# Fitting a nanobody to citrate lyase acyl carrier protein

How can a binder cover a helical surface where charged side chains lie among hydrophobic ones? It must shield the nonpolar patches from water while leaving each charge either solvated or paired. That is the problem for a nanobody (VHH) directed at the citrate lyase acyl carrier protein of Sporomusaceae. All structures and binding outcomes described here are computed, not measured.

Target sequence: MVLQTTAQAGTLESSDVMITVSPLPAGSGVEMELTSVVMKQYGEQIRSLMLEMLQEAQLTDVKLLVNDRGALECTLRARLTTALRRSCDEA

Starting nanobody: QVQLVESGGGLVQAEGSLRLSCLVSGDTIEYYPMGWYRQAPGKQREFVARIGFLGRPEYADSVRGRFTISKDNSKKTLYLQMGSLQPEDTAVYYCRLYKLPNYWGQGTQVTVSS

Co-folded model of the target and the binder:
Amino acid sequence: MVLQTTAQAGTLESSDVMITVSPLPAGSGVEMELTSVVMKQYGEQIRSLMLEMLQEAQLTDVKLLVNDRGALECTLRARLTTALRRSCDEA
Amino acid sequence: QVQLVESGGGLVQAEGSLRLSCLVSGDTIEYYPMGWYRQAPGKQREFVARIGFLGRPEYADSVRGRFTISKDNSKKTLYLQMGSLQPEDTAVYYCRLYKLPNYWGQGTQVTVSS
């Protein structure tokens, strides 16, 4: 998967997550900023899930902004998947 | 409630082929990895193949080149195409949905005769 542009999915409503993905230059690595209403309890699990999905997508140089409002696993996965797909589409 | 039901197992002669299916009800499969495992009598359950949420497959070395995993999100079905079957492939084959908590099927028997 190759990211072409910055893209976004989701909302900041309760039980949702807003995810923004951006390509970075080669060698930059993954840059992640995670904010969550459940940061203390689930922050590590959310971060691990995001990193696993980026690794599966073979993305090594990407900026990821995650603003979580209490999303379930299915919502986290759906929003990241959509953001990645949108980033691959040319606008 | 999520349920996984395997089918397509049976008795086949060595060098034969079978296609396993795993139908998922109660949820989407589009955003989740899925996999196949197998367990021969007296052995621990072992990994066979996995397909990621973007469709990238992974295989155990023992089946690479002979088995093909695929997933049809619209039919909520995971497939395993098994070719060049050998007696060592005899096992109960299990479908897995990588969701928390993990979901497993009840298994389908594959028996390969010499």

Residues are numbered sequentially along each chain, without an antibody numbering scheme. In the starting model, the nanobody's CDR1 loop lies along the target helix spanning E73 to R85, CDR2 sits around target E56, and CDR3 reaches target E73. Every substitution is in the nanobody. Each variant is compared with its parent, the best design so far, and only a variant that scores above the parent replaces it.

## The CDR1 tyrosines and their neighbours

What does Y32D do in CDR1? The variant scores below the parent. Binder Y32 rests against target E73, C74 and R77, whereas the aspartate variant has no reliable docked position. Losing the ring's surface and bringing a negative charge near target E73 are both plausible causes.

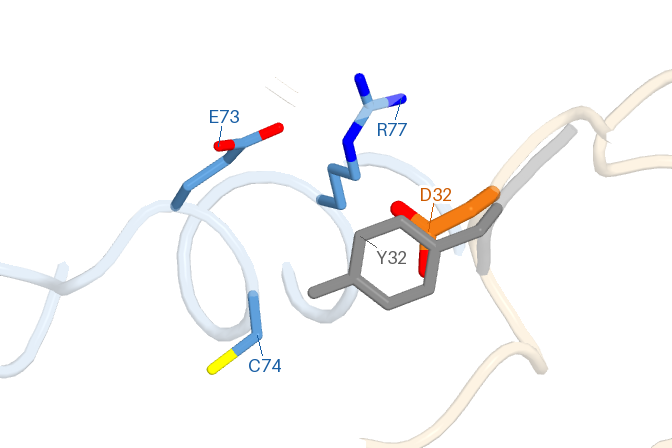
Y32D beside target E73, C74 and R77, with the old side chain gray, the new one orange and target residues blue. The close-ups each come from a single predicted structure, whose polar contacts are dashed; a bond that most other predictions lack is treated as absent in the text.

How does Y31E fare next door? It also scores below the parent. Binder Y31 covers target R77, A78 and T81 and makes a backbone hydrogen bond to R77. With glutamate, the pose is uncertain. An acid might seem a natural partner for arginine, but it probably cannot replace the ring's broad contact with the helix.

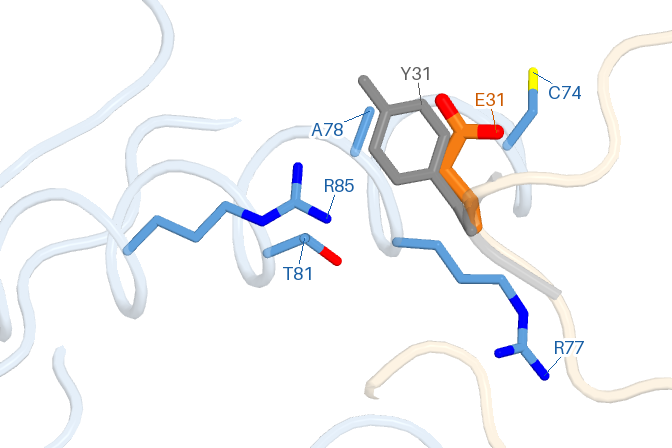
Y31E overlaid on the parent's pose, near target R77, A78 and T81.

What happens when Y31F and Y32R join L54I in CDR2? Together they score below the parent. The tyrosines' contacts around target R77 and binder L54's contacts with target M1 and A57 give way to an uncertain placement. Two substitutions are conservative, but the loss cannot be assigned to any one of the three.

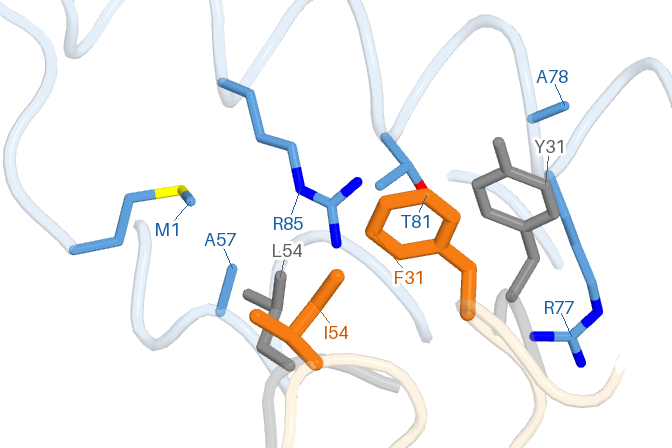
Y31F and L54I overlaid on the parent's pose, with target M1, A57, R77 and T81.

And Y31I with G52L and F53D? This variant falls below the parent. Binder G52 originally makes a backbone hydrogen bond to target E56, and binder F53 lies against target M53, E56 and T81. No dependable pose remains. Removing two rings while adding an acid near target E56 may explain this, though the effects are not separated.

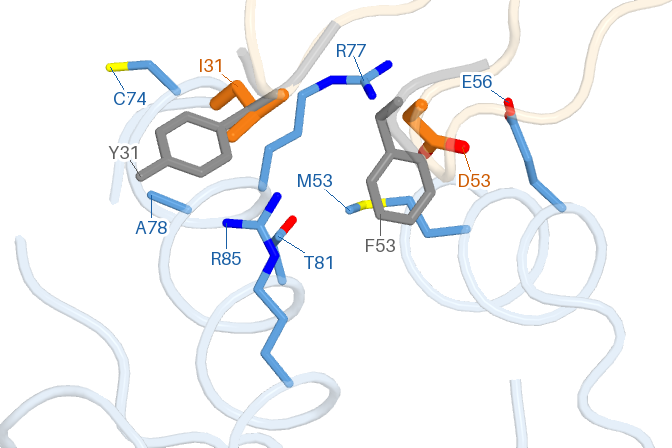
F53D and Y31I overlaid on the parent's pose, with target M53, E56, R77 and T81.

## The edges of the interface

What comes of K99S in CDR3? It scores far above the parent and is carried forward. Both lysine and serine only graze target E73, and binder G52 loses its backbone hydrogen bond to target E56. These contacts do not explain the gain, although a shorter side chain might let the loop settle more easily.

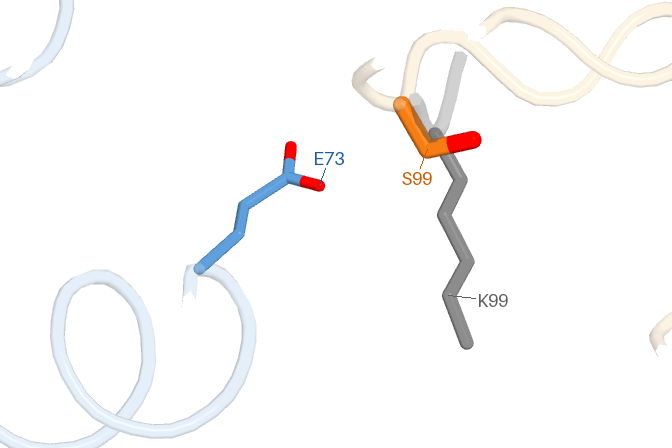
K99S beside target E73.

How do E30S, L54Y and S99T behave together? The variant lands far below its new parent. In the parent, binder E30 forms a salt bridge with target R85, binder L54 meets target M1 and A57, and binder S99 brushes target E73. The variant cannot be placed with confidence. Serine cannot supply the bridge's charge, but either enlarged side chain could also contribute.

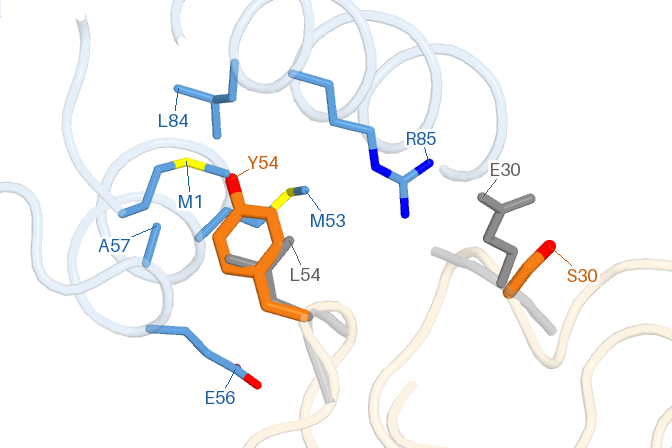
L54Y and E30S overlaid on the parent's pose, with target M1, A57 and R85.

## Around target E56

What is the effect of F53M alone? It scores far below the parent. Binder F53 presses against target M53, E56 and T81, and in this parent also makes a backbone hydrogen bond to E56. Methionine leaves the docking unresolved. Hydrophobicity alone therefore seems insufficient, and the flat, rigid shape of the ring probably matters.

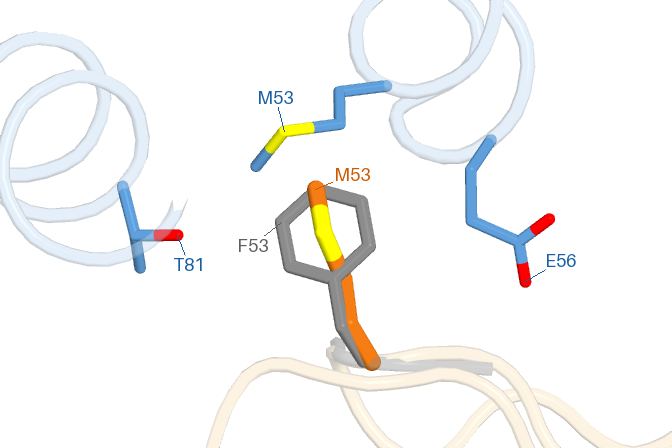
F53M among target M53, E56 and T81.

Where do Y31I, P33D and R50S leave the design? They put it far below the parent. They remove binder Y31's ring and binder R50's salt bridge to target E56, and place an acid where binder P33 skims target E56 and R77. No convincing pose emerges. Charge repulsion near target E56 is one possible contributor.

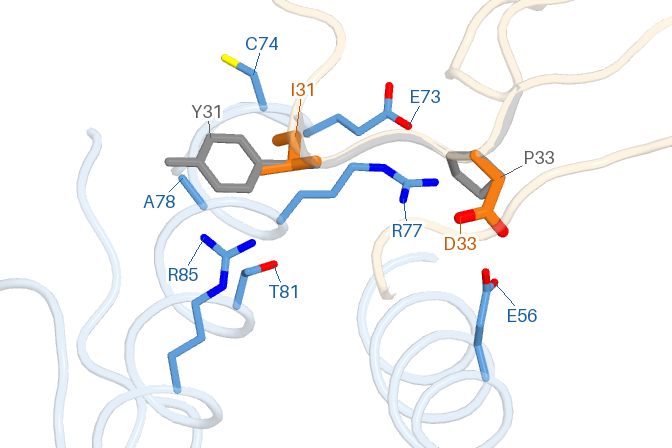
Y31I and P33D overlaid on the parent's pose, with target E56, R77 and T81.

What about R50H and R56H in CDR2, with L100F in CDR3? The combination scores below the parent. Binder H50 hardly reaches target E56, binder H56 gives up the arginine's hydrogen bond and packing with target Q58, and binder E30 loses its bridge to target R85. Meanwhile, binder F100 keeps the contacts with target E73 and adds target L49. The lost polar interactions may outweigh that extra packing.

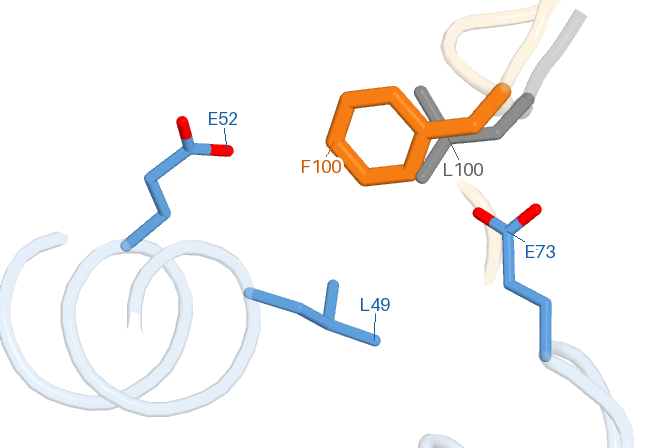
L100F near target L49, E52 and E73.

Does the added methyl group of G52A matter? The variant scores below the parent. Glycine and alanine both make only glancing contact with target E56, so the contacts offer no clear reason.

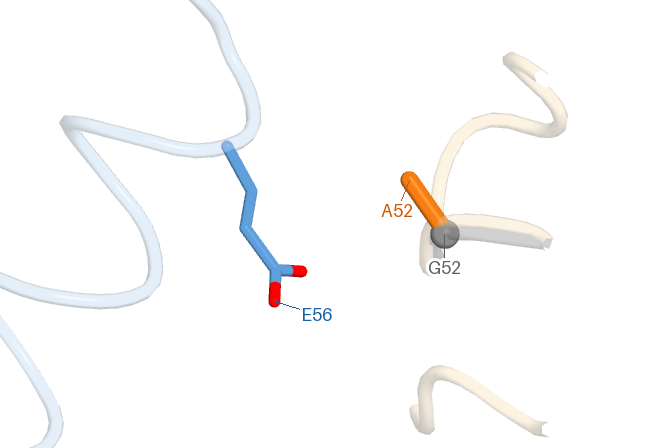
G52A beside target E56.

## CDR3 and the adjoining loops

How does CDR3 respond to Y98W, L100W and N102D? The variant scores above the parent, and all three substitutions are kept. Binder W100 retains leucine's packing and backbone hydrogen bond at target E73 while extending over target Q45, L49 and L76. Binder W98 preserves a backbone hydrogen bond to target R77, position 102 still has no lasting contact, and binder Y32 slips off target E73. The broad indole at 100 is a likely source of the gain, but this variant does not isolate it.

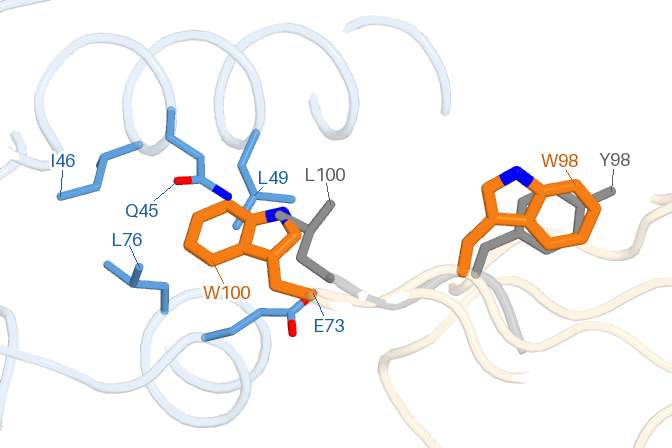
L100W and Y98W with target Q45, I46, L49, E73 and L76.

What does R50F bring to CDR2? It scores far below the parent. Phenylalanine touches target E56 but cannot reproduce arginine's salt bridge, and the bridge from binder E30 to target R85 also disappears. Binder Y32 regains target E73 and binder F53 reaches target L84, yet this packing apparently cannot make up for the lost charge pairs.

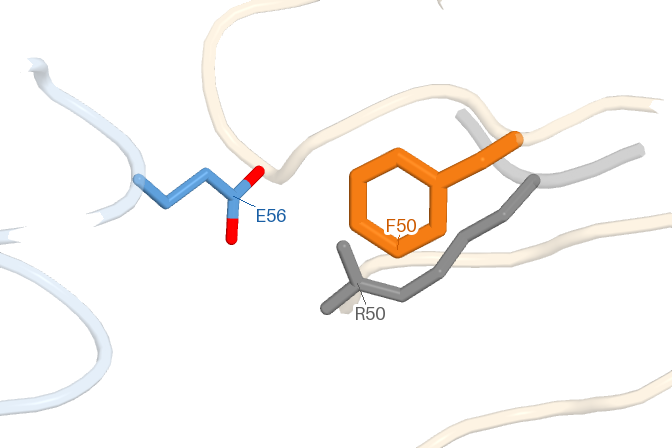
R50F beside target E56.

What follows from P101N in CDR3? This variant scores above the parent and takes its place. Neither proline nor asparagine holds a steady contact with the target, so direct interactions do not account for the result. Releasing proline's backbone constraint might help the loop position neighbouring W100.

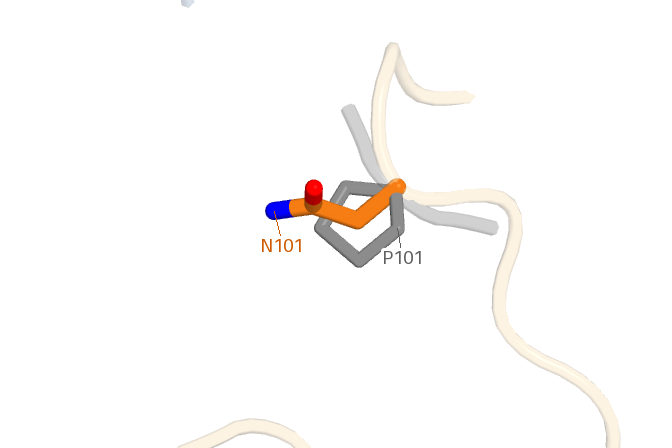
P101N, with no target residue close enough to draw.

And P57T in CDR2? It scores about level with the parent and is not kept. Neither residue engages the target steadily, and replacing a proline evidently brings no automatic benefit.

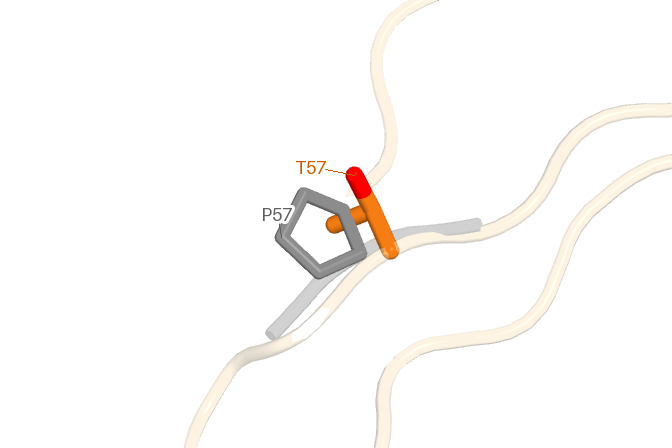
P57T, with no target residue close enough to draw.

How does P33F fare in CDR1? The variant drops far below the parent. Where proline lightly touches target E56 and R77, phenylalanine lies against target E52 and E56, and binder S99 gains a hydrogen bond to target E73. Added contact need not help: the ring may screen those acids from water, or CDR1 may depend on proline for its shape.

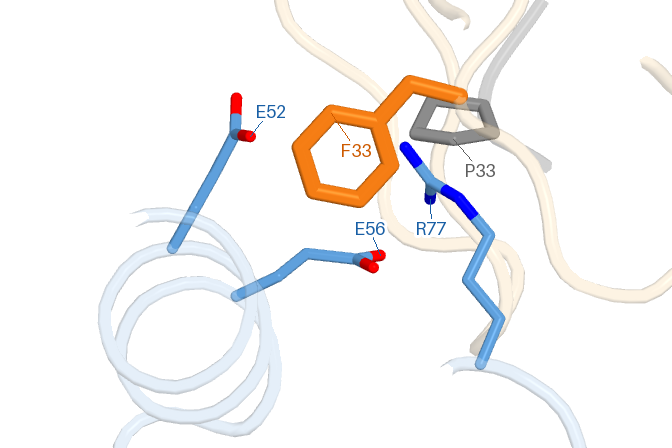
P33F near target E52, E56 and R77.

## The aromatic contacts across the helices

What happens with Y32N, F53Y and W100L, one in each loop? The variant scores far below the parent. In the parent, binder Y32 meets target E73, C74 and R77, binder F53 meets target M53, E56 and T81, and binder W100 spans target Q45, I46, L49, E73 and L76. With two rings removed and a hydroxyl added to the other, the model finds no trustworthy pose. The individual costs remain unknown.

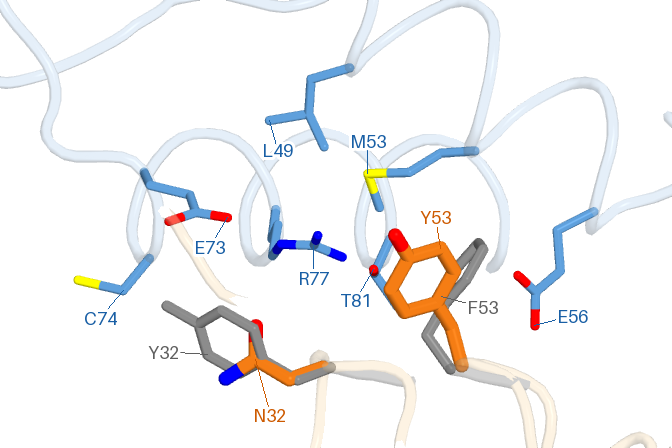
F53Y and Y32N overlaid on the parent's pose, with target M53, E56, E73 and R77.

What does W100Q do on its own? It scores below the parent. Glutamine keeps the contacts with target E73 and hydrogen-bonds to the backbone of target Q45, but loses tryptophan's packing against target I46, L49 and L76. New hydrogen bonds also join binder Y32 to the backbone of target C74 and binder S99 to target E73. Covering the hydrophobic patch appears to be worth more than these polar additions.

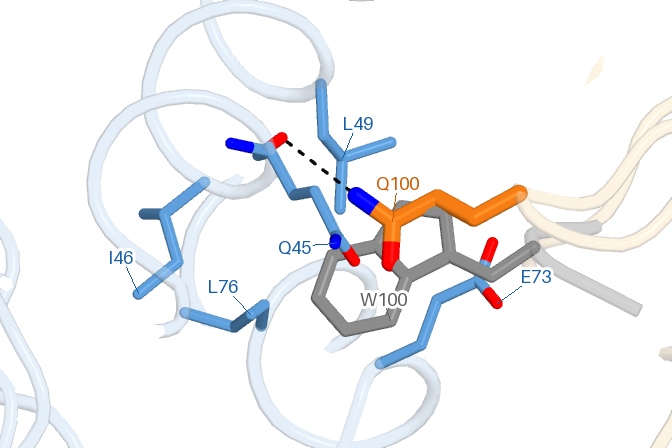
W100Q with target Q45, I46, L49, E73 and L76.

## CDR2 beside target E56 and Q58

How does G52S compare? It scores roughly even with the parent, so glycine stays. In this parent, binder G52 again has its backbone hydrogen bond to target E56, which serine merely brushes. Since serine is tolerated here while alanine scores below an earlier parent, size alone does not explain this position.

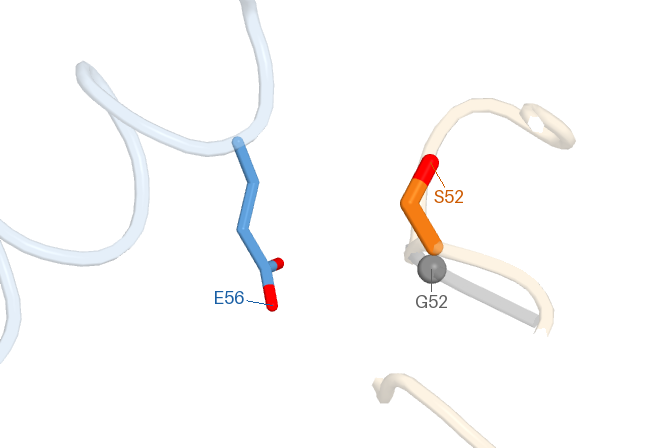
G52S beside target E56.

What results from G52D, R56N and S99N? The set scores far below the parent. Binder D52 lacks glycine's backbone hydrogen bond to target E56, and binder N56 loses arginine's contact with target Q58. Binder N99 still only grazes target E73, while binder Y32 gains a hydrogen bond to the backbone of target C74. Repulsion between the new aspartate and target E56 is plausible, but is not tested alone.

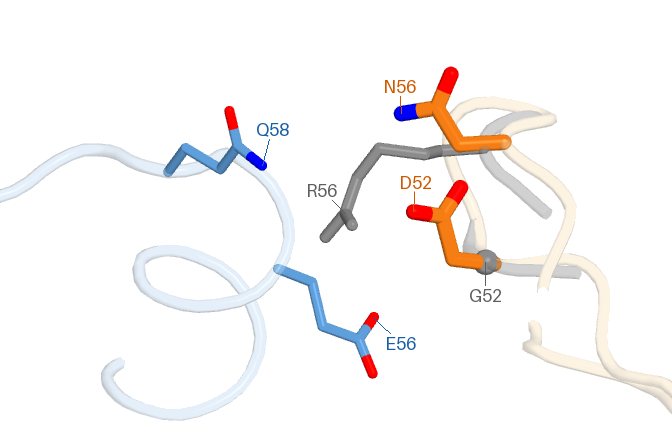
G52D and R56N near target E56 and Q58.

## The whole interface

The best design carries Y98W, K99S, L100W, P101N and N102D, all in CDR3. It scores far above the starting nanobody, and its interface is predicted with confidence.

Its sequence: QVQLVESGGGLVQAEGSLRLSCLVSGDTIEYYPMGWYRQAPGKQREFVARIGFLGRPEYADSVRGRFTISKDNSKKTLYLQMGSLQPEDTAVYYCRLWSWNDYWGQGTQVTVSS

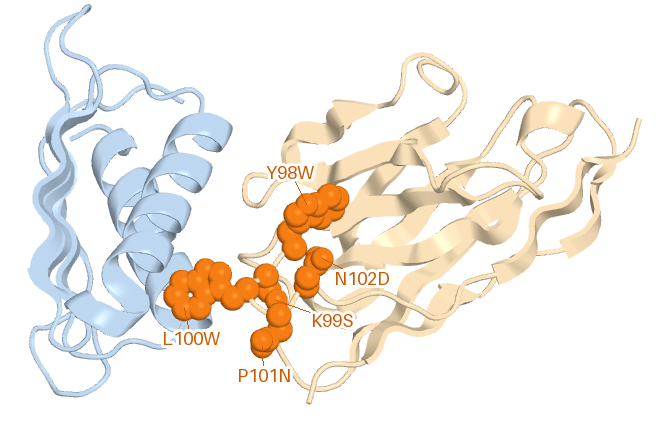
The final complex, with the target pale blue, the binder pale orange and side chains that differ from the start as orange spheres.

The predictions favor aromatic packing supported by paired charges. Binder Y31 and Y32 cover the helix around target R77, binder F53 sets its ring against target M53, E56 and T81, and binder W100 spreads over target I46, L49 and L76. Binder R50 supplies a positive partner for target E56. The favored design also keeps binder E30 opposite target R85, binder L54 against target M1 and A57, and binder R56 beside target Q58, though none of these is tested alone.

In CDR3, the predictions prefer serine to lysine at 99 and asparagine to proline at 101, despite little or no direct contact. They argue against acids at binder positions 31 and 32, phenylalanine at 33 or 50, alanine at 52, and flexible chains in place of the rings at 53 and 100. For predicted binding to this target, extra contact is most promising when it covers the hydrophobic patch and leaves the salt bridges intact.